The target is the stage 0 sporulation protein A homolog from Eubacteriales.

Target sequence: MDNKIKVLIVEDDDDFAFLVRQHIAKETDMECVGVAANPNDAIRLSCKLLPHIVLMDLNLSISDLDGVETAKNIRIQSGAKIIILTSLESVKIVEYAVKKAFASDYLFKSQFSILCDTIRQVAGGTTPHQILIRKLILEDLSSAERGVLELMIGNDIGIKSANKTISNQKTSILKKLGLKNTNELIKLLG

Starting binder: MSELERRRAEYKRRIRELEALLPEFRANADDPDNFAKAVETWIEIDETKYKARRVEREMERLAQ

In silico complex, binder last:
Amino acid sequence: MDNKIKVLIVEDDDDFAFLVRQHIAKETDMECVGVAANPNDAIRLSCKLLPHIVLMDLNLSISDLDGVETAKNIRIQSGAKIIILTSLESVKIVEYAVKKAFASDYLFKSQFSILCDTIRQVAGGTTPHQILIRKLILEDLSSAERGVLELMIGNDIGIKSANKTISNQKTSILKKLGLKNTNELIKLLG
Amino acid sequence: MSELERRRAEYKRRIRELEALLPEFRANADDPDNFAKAVETWIEIDETKYKARRVEREMERLAQ
Repeated sequence: MDNKIKVLIVEDDDDFAFLVRQHIAKETDMECVGVAANPNDAIRLSCKLLPHIVLMDLNLSISDLDGVETAKNIRIQSGAKIIILTSLESVKIVEYAVKKAFASDYLFKSQFSILCDTIRQVAGGTTPHQILIRKLILEDLSSAERGVLELMIGNDIGIKSANKTISNQKTSILKKLGLKNTNELIKLLG
Repeated sequence: MSELERRRAEYKRRIRELEALLPEFRANADDPDNFAKAVETWIEIDETKYKARRVEREMERLAQ
């Protein structure tokens, strides 16, 4: 169905999931293809239903920004773009969440009236928020590491360092970004 | 500990009060005024749950 934006909702509260679904259903150019109430279902349904957009609610306990890890895994496994929904307007929380999730965008729940427009913008291509989020994700990489990153995602920059040095920098990049291997890095940043 | 238990109980009670409104919001989902109130309630539930989890984590830390 190439003419509708497919949206998956990740929300553990059935009543709010219903309300979000009803809100999306008013739009003719998008549809909610499913609702997931937990991390395993969110990943499974994303891979099965192949949504363009996943709306990801943050869980904000200290040990339980598990929406963040789930969002990252959805991106890696399904390729869907992630919009994070959050009720907390803390700059530190938003920065942490978008960096760790490799999110495409974020939206405060207080800004819910612009949800469908946000979905359209993210589905339609690269947005200013995506550009800024990429800068945030990469901010802890050194200049040398950013060069090696470009090599890892397939951009030819010329190899000017010893293979051992490049291998050490690849390991450092993956560690700083919290990624298992180059394939995940290509899926999230390539 | 006793003060943390009191705060936890207050947050849990407030969450139950707010959640009791959700069936009515769901029943009137196509009313714009109802939807706006539902979103505000959703935000308060999330914020109160966050506060309750912080108290619970502190209680767990003190019990170790």

Every structure and every shift in binding described here comes from computation, not measurement.

## Positions 20 and 55

Problem: What happens with proline in place of Ala20, in the binder's first helix, and alanine in place of Val55, in its second?

Solution: Predicted affinity rises sharply, and this mutant becomes the reference. Neither position touches the target steadily, so the effect is probably indirect. The binder shifts: its Ala29 meets target Phe18, its Phe35 reaches target Gln22 and Lys26, and its Glu19 stops crowding the like-charged target Asp13.

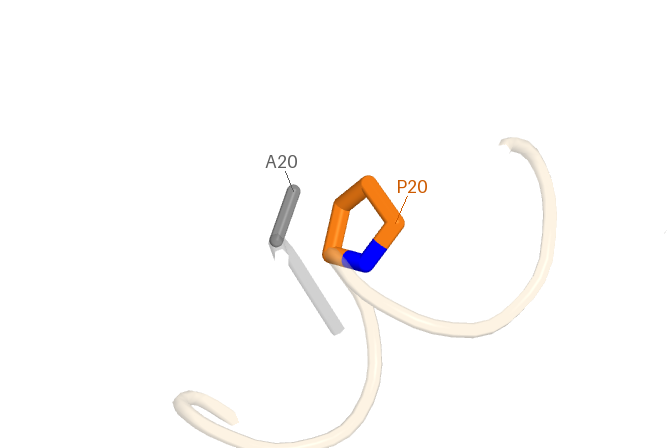
Proline in place of Ala20, with old side chains gray, new ones orange and target residues blue, though none is close enough to draw here. Dashes in these pictures mark polar contacts in a single prediction; some don't hold up in repeat predictions, and the text doesn't count them.

## Positions 43 and 53

Problem: How does the second helix take leucine in place of Ile43 and lysine in place of Arg53?

Solution: Predicted affinity holds about level, and the reference stays. Leucine keeps target Ser110 and adds Lys109. Lysine loses arginine's salt bridge to target Glu89 and hydrogen bond to the Leu88 backbone. Either these matter little, or gains and losses cancel.

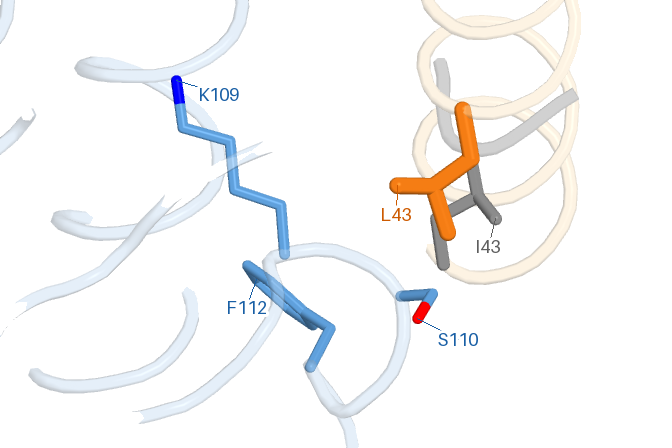
Leucine in place of Ile43, near target Lys109, Ser110 and Phe112.

## Positions 30 and 42

Problem: What about serine in place of Asp30, in the binder's loop, and leucine in place of Trp42, in its second helix?

Solution: Predicted affinity falls steeply, leaving no reliable pose. Asp30 only grazes target Gln22, whereas Trp42 hydrogen-bonds to target Asp13 and lies against Phe16, Leu19 and Lys109. Leucine has neither the broad ring nor the hydrogen-bond donor, making it the likelier cause.

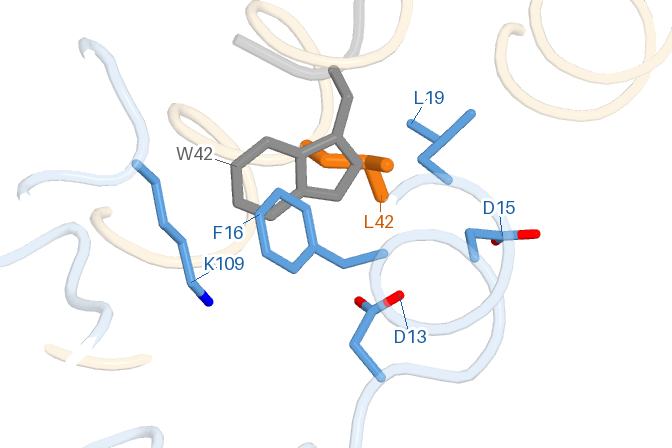
Leucine in place of Trp42, among target Asp13, Phe16, Leu19 and Lys109.

## Positions 26 and 50

Problem: What follows from asparagine in place of Arg26, in the first helix, and phenylalanine in place of Tyr50, in the second?

Solution: The mutant cannot be placed with confidence, and predicted affinity falls far. Arg26 pairs with target Asp15 and rests on Phe18, a job ill suited to short, neutral asparagine. Tyr50, against target Leu88 and Glu89, gives up only its hydroxyl.

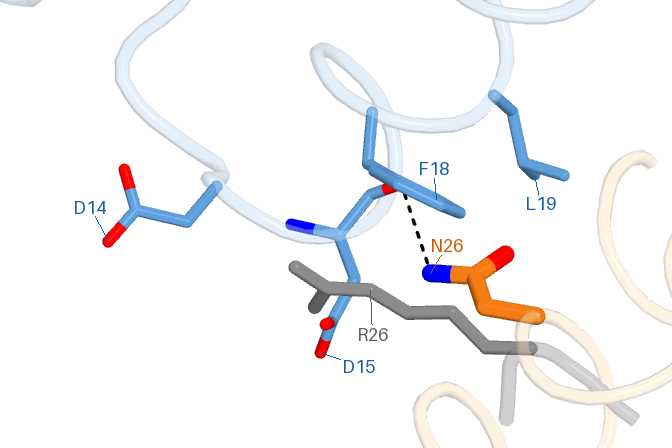
Asparagine in place of Arg26, beside target Asp15 and Phe18.

## Positions 29 and 46

Problem: How does the binder fare with proline in place of Ala29, in the loop, and valine in place of Asp46, in the second helix?

Solution: A large fall in predicted affinity comes with an uncertain pose. Valine cannot make Asp46's hydrogen bond to target Ser87, and proline may distort the loop where Ala29 touches target Phe18. Either could be responsible.

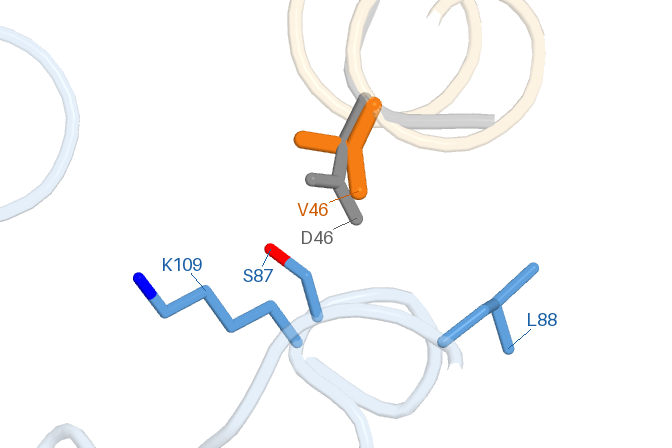
Valine in place of Asp46, overlaid on the reference pose near target Ser87, Leu88 and Lys109.

## Positions 26 and 50 again

Problem: What if the binder carries glutamine in place of Arg26 and tryptophan in place of Tyr50?

Solution: Predicted affinity falls heavily, and no dependable pose emerges. Glutamine is longer than asparagine but still has no charge for target Asp15. Tryptophan may also be too bulky beside target Leu88.

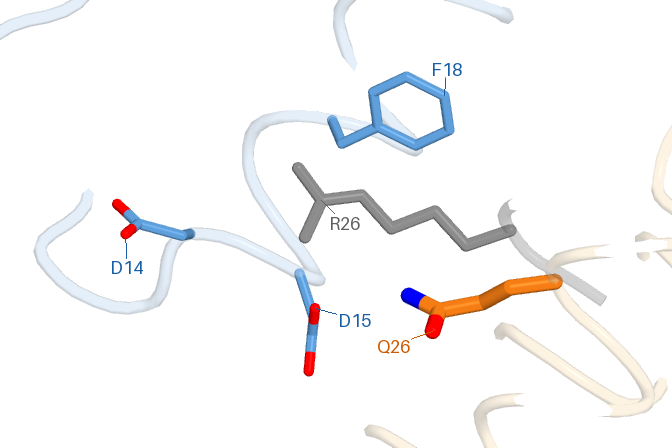
Glutamine in place of Arg26, near target Asp14, Asp15 and Phe18.

## Another pairing at 26 and 50

Problem: And tyrosine in place of Arg26, with isoleucine in place of Tyr50?

Solution: Again predicted affinity falls sharply, without a trustworthy pose. Tyrosine could stack on target Phe18 but cannot form the salt bridge, while isoleucine removes the ring against target Leu88. The missing charge is a common thread, although position 50 changes each time too.

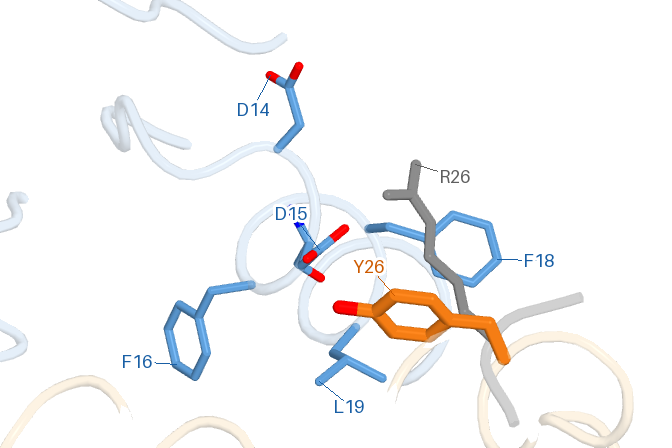
Tyrosine in place of Arg26, by target Asp15, Phe16 and Phe18.

## Positions 30 and 43

Problem: What comes of serine in place of Asp30 and glutamate in place of Ile43?

Solution: Predicted affinity falls a long way. Serine still brushes target Gln22, and glutamate still touches Ser110. Binder Trp42 loses its packing on target Asp13, while binder Arg57 gains a salt bridge to target Glu89. These contacts hardly explain the drop; partly burying a charge at 43 may be costly.

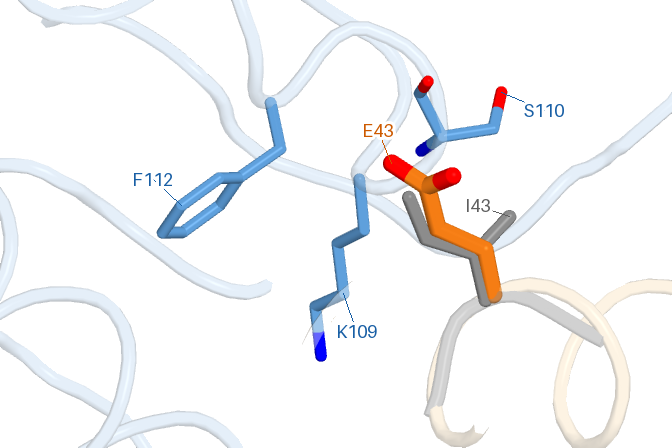
Glutamate in place of Ile43, near target Lys109, Ser110 and Phe112.

## Positions 35 and 47

Problem: Within the second helix, what do isoleucine in place of Phe35 and aspartate in place of Glu47 do?

Solution: Predicted affinity falls. Isoleucine keeps target Gln22, His23 and Lys26 but misses Leu19 and Phe112, hydrophobic partners of the larger ring. The shorter aspartate loses target Leu88. Thinner packing at either site could account for the result.

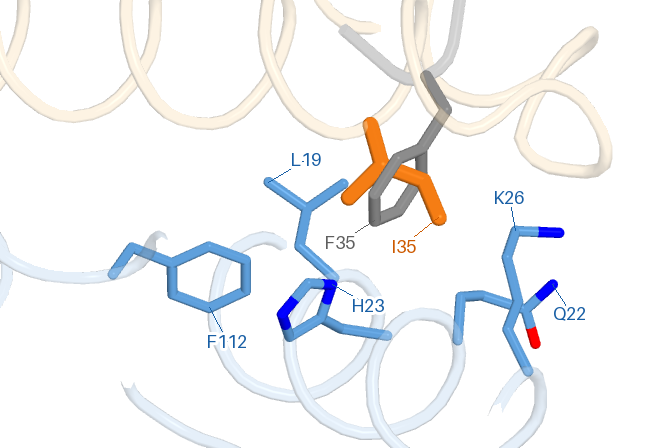
Isoleucine in place of Phe35, among target Leu19, Gln22, His23, Lys26 and Phe112.

## Positions 42 and 46

Problem: What is the effect of isoleucine in place of Trp42 and threonine in place of Asp46?

Solution: The pose shifts and predicted affinity falls markedly. Isoleucine touches target Phe16 and Leu19 but loses Asp13 and Lys109. Threonine picks those up, hydrogen-bonding to Asp13, yet abandons target Ser87. The smaller pair apparently cannot reproduce the earlier fit.

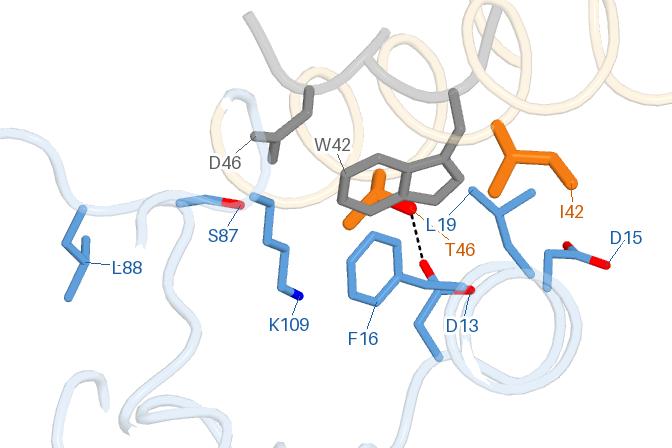
Isoleucine in place of Trp42 and threonine in place of Asp46, near target Asp13, Phe16, Ser87 and Lys109.

## Positions 39 and 42

Problem: How does the second helix respond to phenylalanine in place of Val39 and isoleucine in place of Trp42?

Solution: Predicted affinity falls steeply, with no convincing pose. Val39 nestles against target Leu19 and Phe112, where a ring may not fit, and Trp42's ring and hydrogen bond are gone once more.

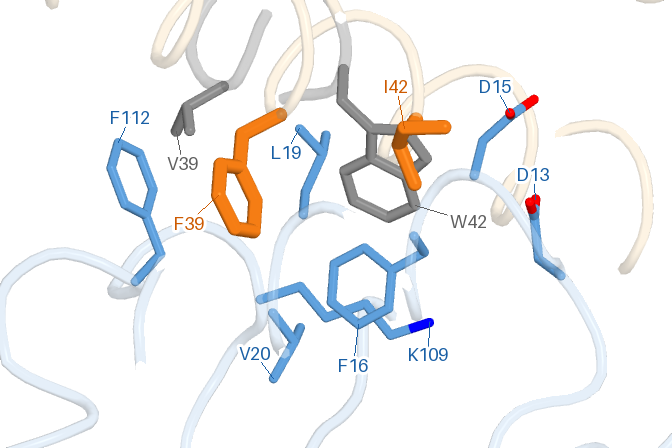
Phenylalanine in place of Val39 and isoleucine in place of Trp42, by target Phe16, Leu19 and Phe112.

## Positions 26 and 43

Problem: What about tyrosine in place of Arg26 with histidine in place of Ile43?

Solution: The fall in predicted affinity is large and the pose unresolved. Binder Tyr50 is intact this time, which strengthens the case for the salt bridge to target Asp15, though polar histidine beside target Ser110 may contribute.

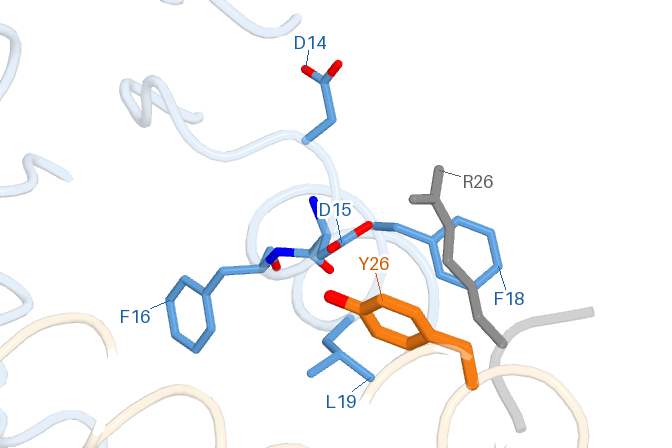
Tyrosine in place of Arg26, near target Asp14, Asp15 and Phe18.

## Positions 35 and 39

Problem: What results from glutamine in place of Phe35 and tryptophan in place of Val39?

Solution: Predicted affinity falls drastically, and the binder finds no clear placement. Both original residues cover target Leu19 and Phe112. Glutamine is probably too polar for this greasy patch, and tryptophan may overfill it.

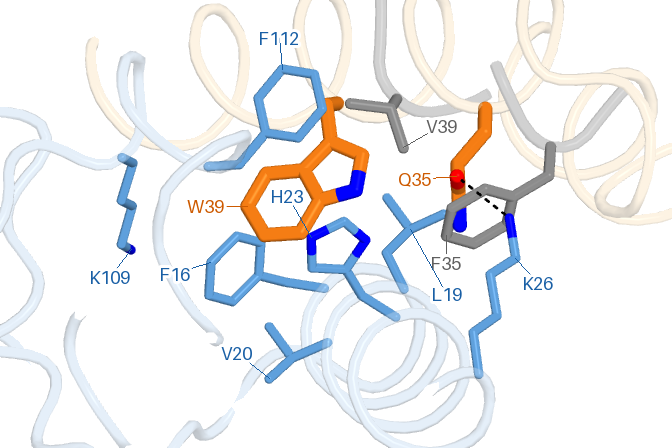
Glutamine in place of Phe35 and tryptophan in place of Val39, near target Leu19, His23 and Phe112.

## Positions 29 and 43

Problem: What happens with methionine in place of Ala29 and threonine in place of Ile43?

Solution: Predicted affinity falls far, and the pose is doubtful. Methionine may crowd target Phe18, while threonine offers less nonpolar surface beside target Ser110. Their effects cannot be separated.

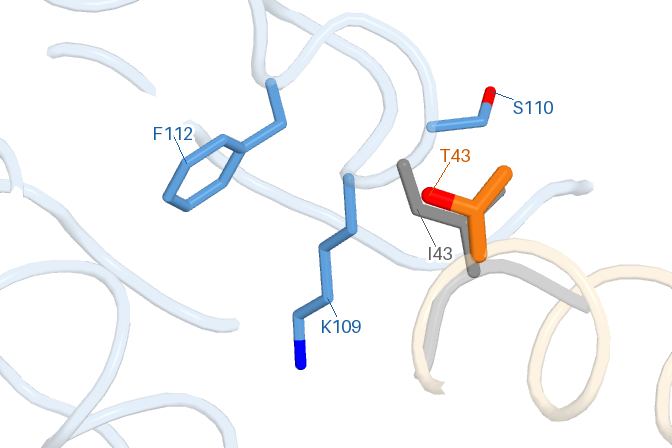
Threonine in place of Ile43, overlaid on the reference pose near target Lys109, Ser110 and Phe112.

## Positions 38 and 47

Problem: How does the second helix fare with methionine in place of Ala38 and alanine in place of Glu47?

Solution: Predicted affinity rises, making this mutant the reference. Ala38 only skims target Leu19, but long, flexible methionine settles against Asp15, Phe18 and Leu19, plausibly filling a gap. Ala47 largely lets go of target Leu88, and binder Phe35 loses target Lys26. Binder Arg26 and Arg57 gain salt bridges to target Asp14 and Glu89, respectively.

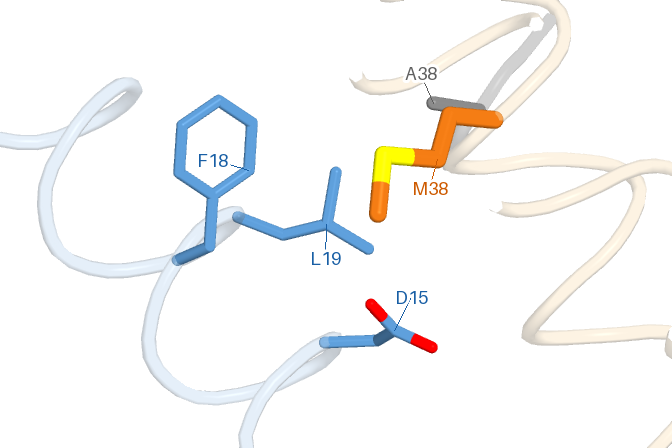
Methionine in place of Ala38, beside target Asp15, Phe18 and Leu19.

## Positions 38 and 43

Problem: What follows from alanine in place of Met38 and leucine in place of Ile43?

Solution: Predicted affinity falls, so the reference stands. Alanine gives up target Asp15 and Phe18. Leucine again adds target Lys109, while contacts with target Ser87, Leu88 and Glu89 thin out. Since leucine appeared tolerated earlier, losing methionine is the likelier cause.

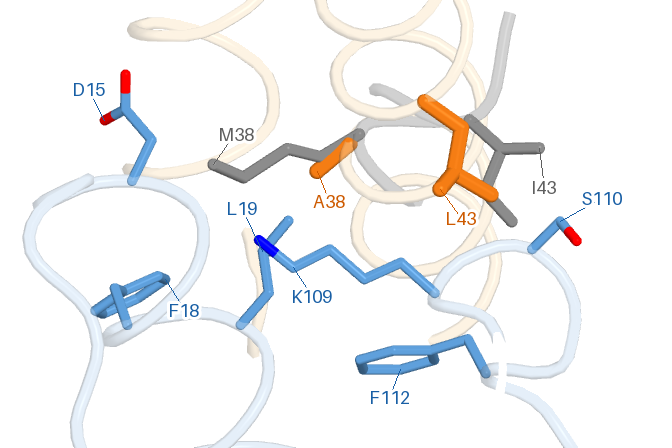
Alanine in place of Met38 and leucine in place of Ile43, near target Phe18, Leu19, Lys109 and Ser110.

## What the target wants

The best design carries Pro20, Met38, Ala47 and Ala55, with a confidently modelled interface and predicted affinity far above the start.

Final binder: MSELERRRAEYKRRIRELEPLLPEFRANADDPDNFAKMVETWIEIDATKYKARRAEREMERLAQ

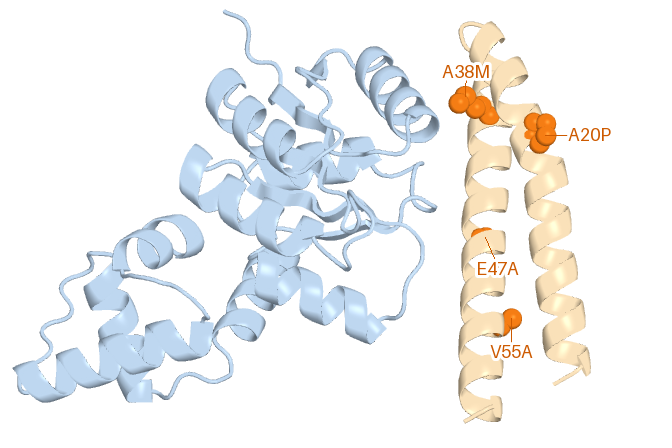
The final complex, with the target pale blue, the binder pale orange and the changed side chains as orange spheres.

The predictions favor a hydrophobic core over target Phe16, Phe18, Leu19 and Phe112: aromatic Phe35, long Met38, compact Val39 and Trp42, which also hydrogen-bonds to target Asp13. Around it they favor the binder's positive Arg26 facing target Asp14 and Asp15, a small residue at 29, isoleucine or perhaps leucine at 43, Asp46 bonding to target Ser87, and Tyr50 against target Leu88 and Glu89.

They disfavor neutralizing binder position 26, shrinking 35, 38 or 42, enlarging 39, and putting polar side chains at 43. Because every mutant carries two changes, these preferences remain inferences.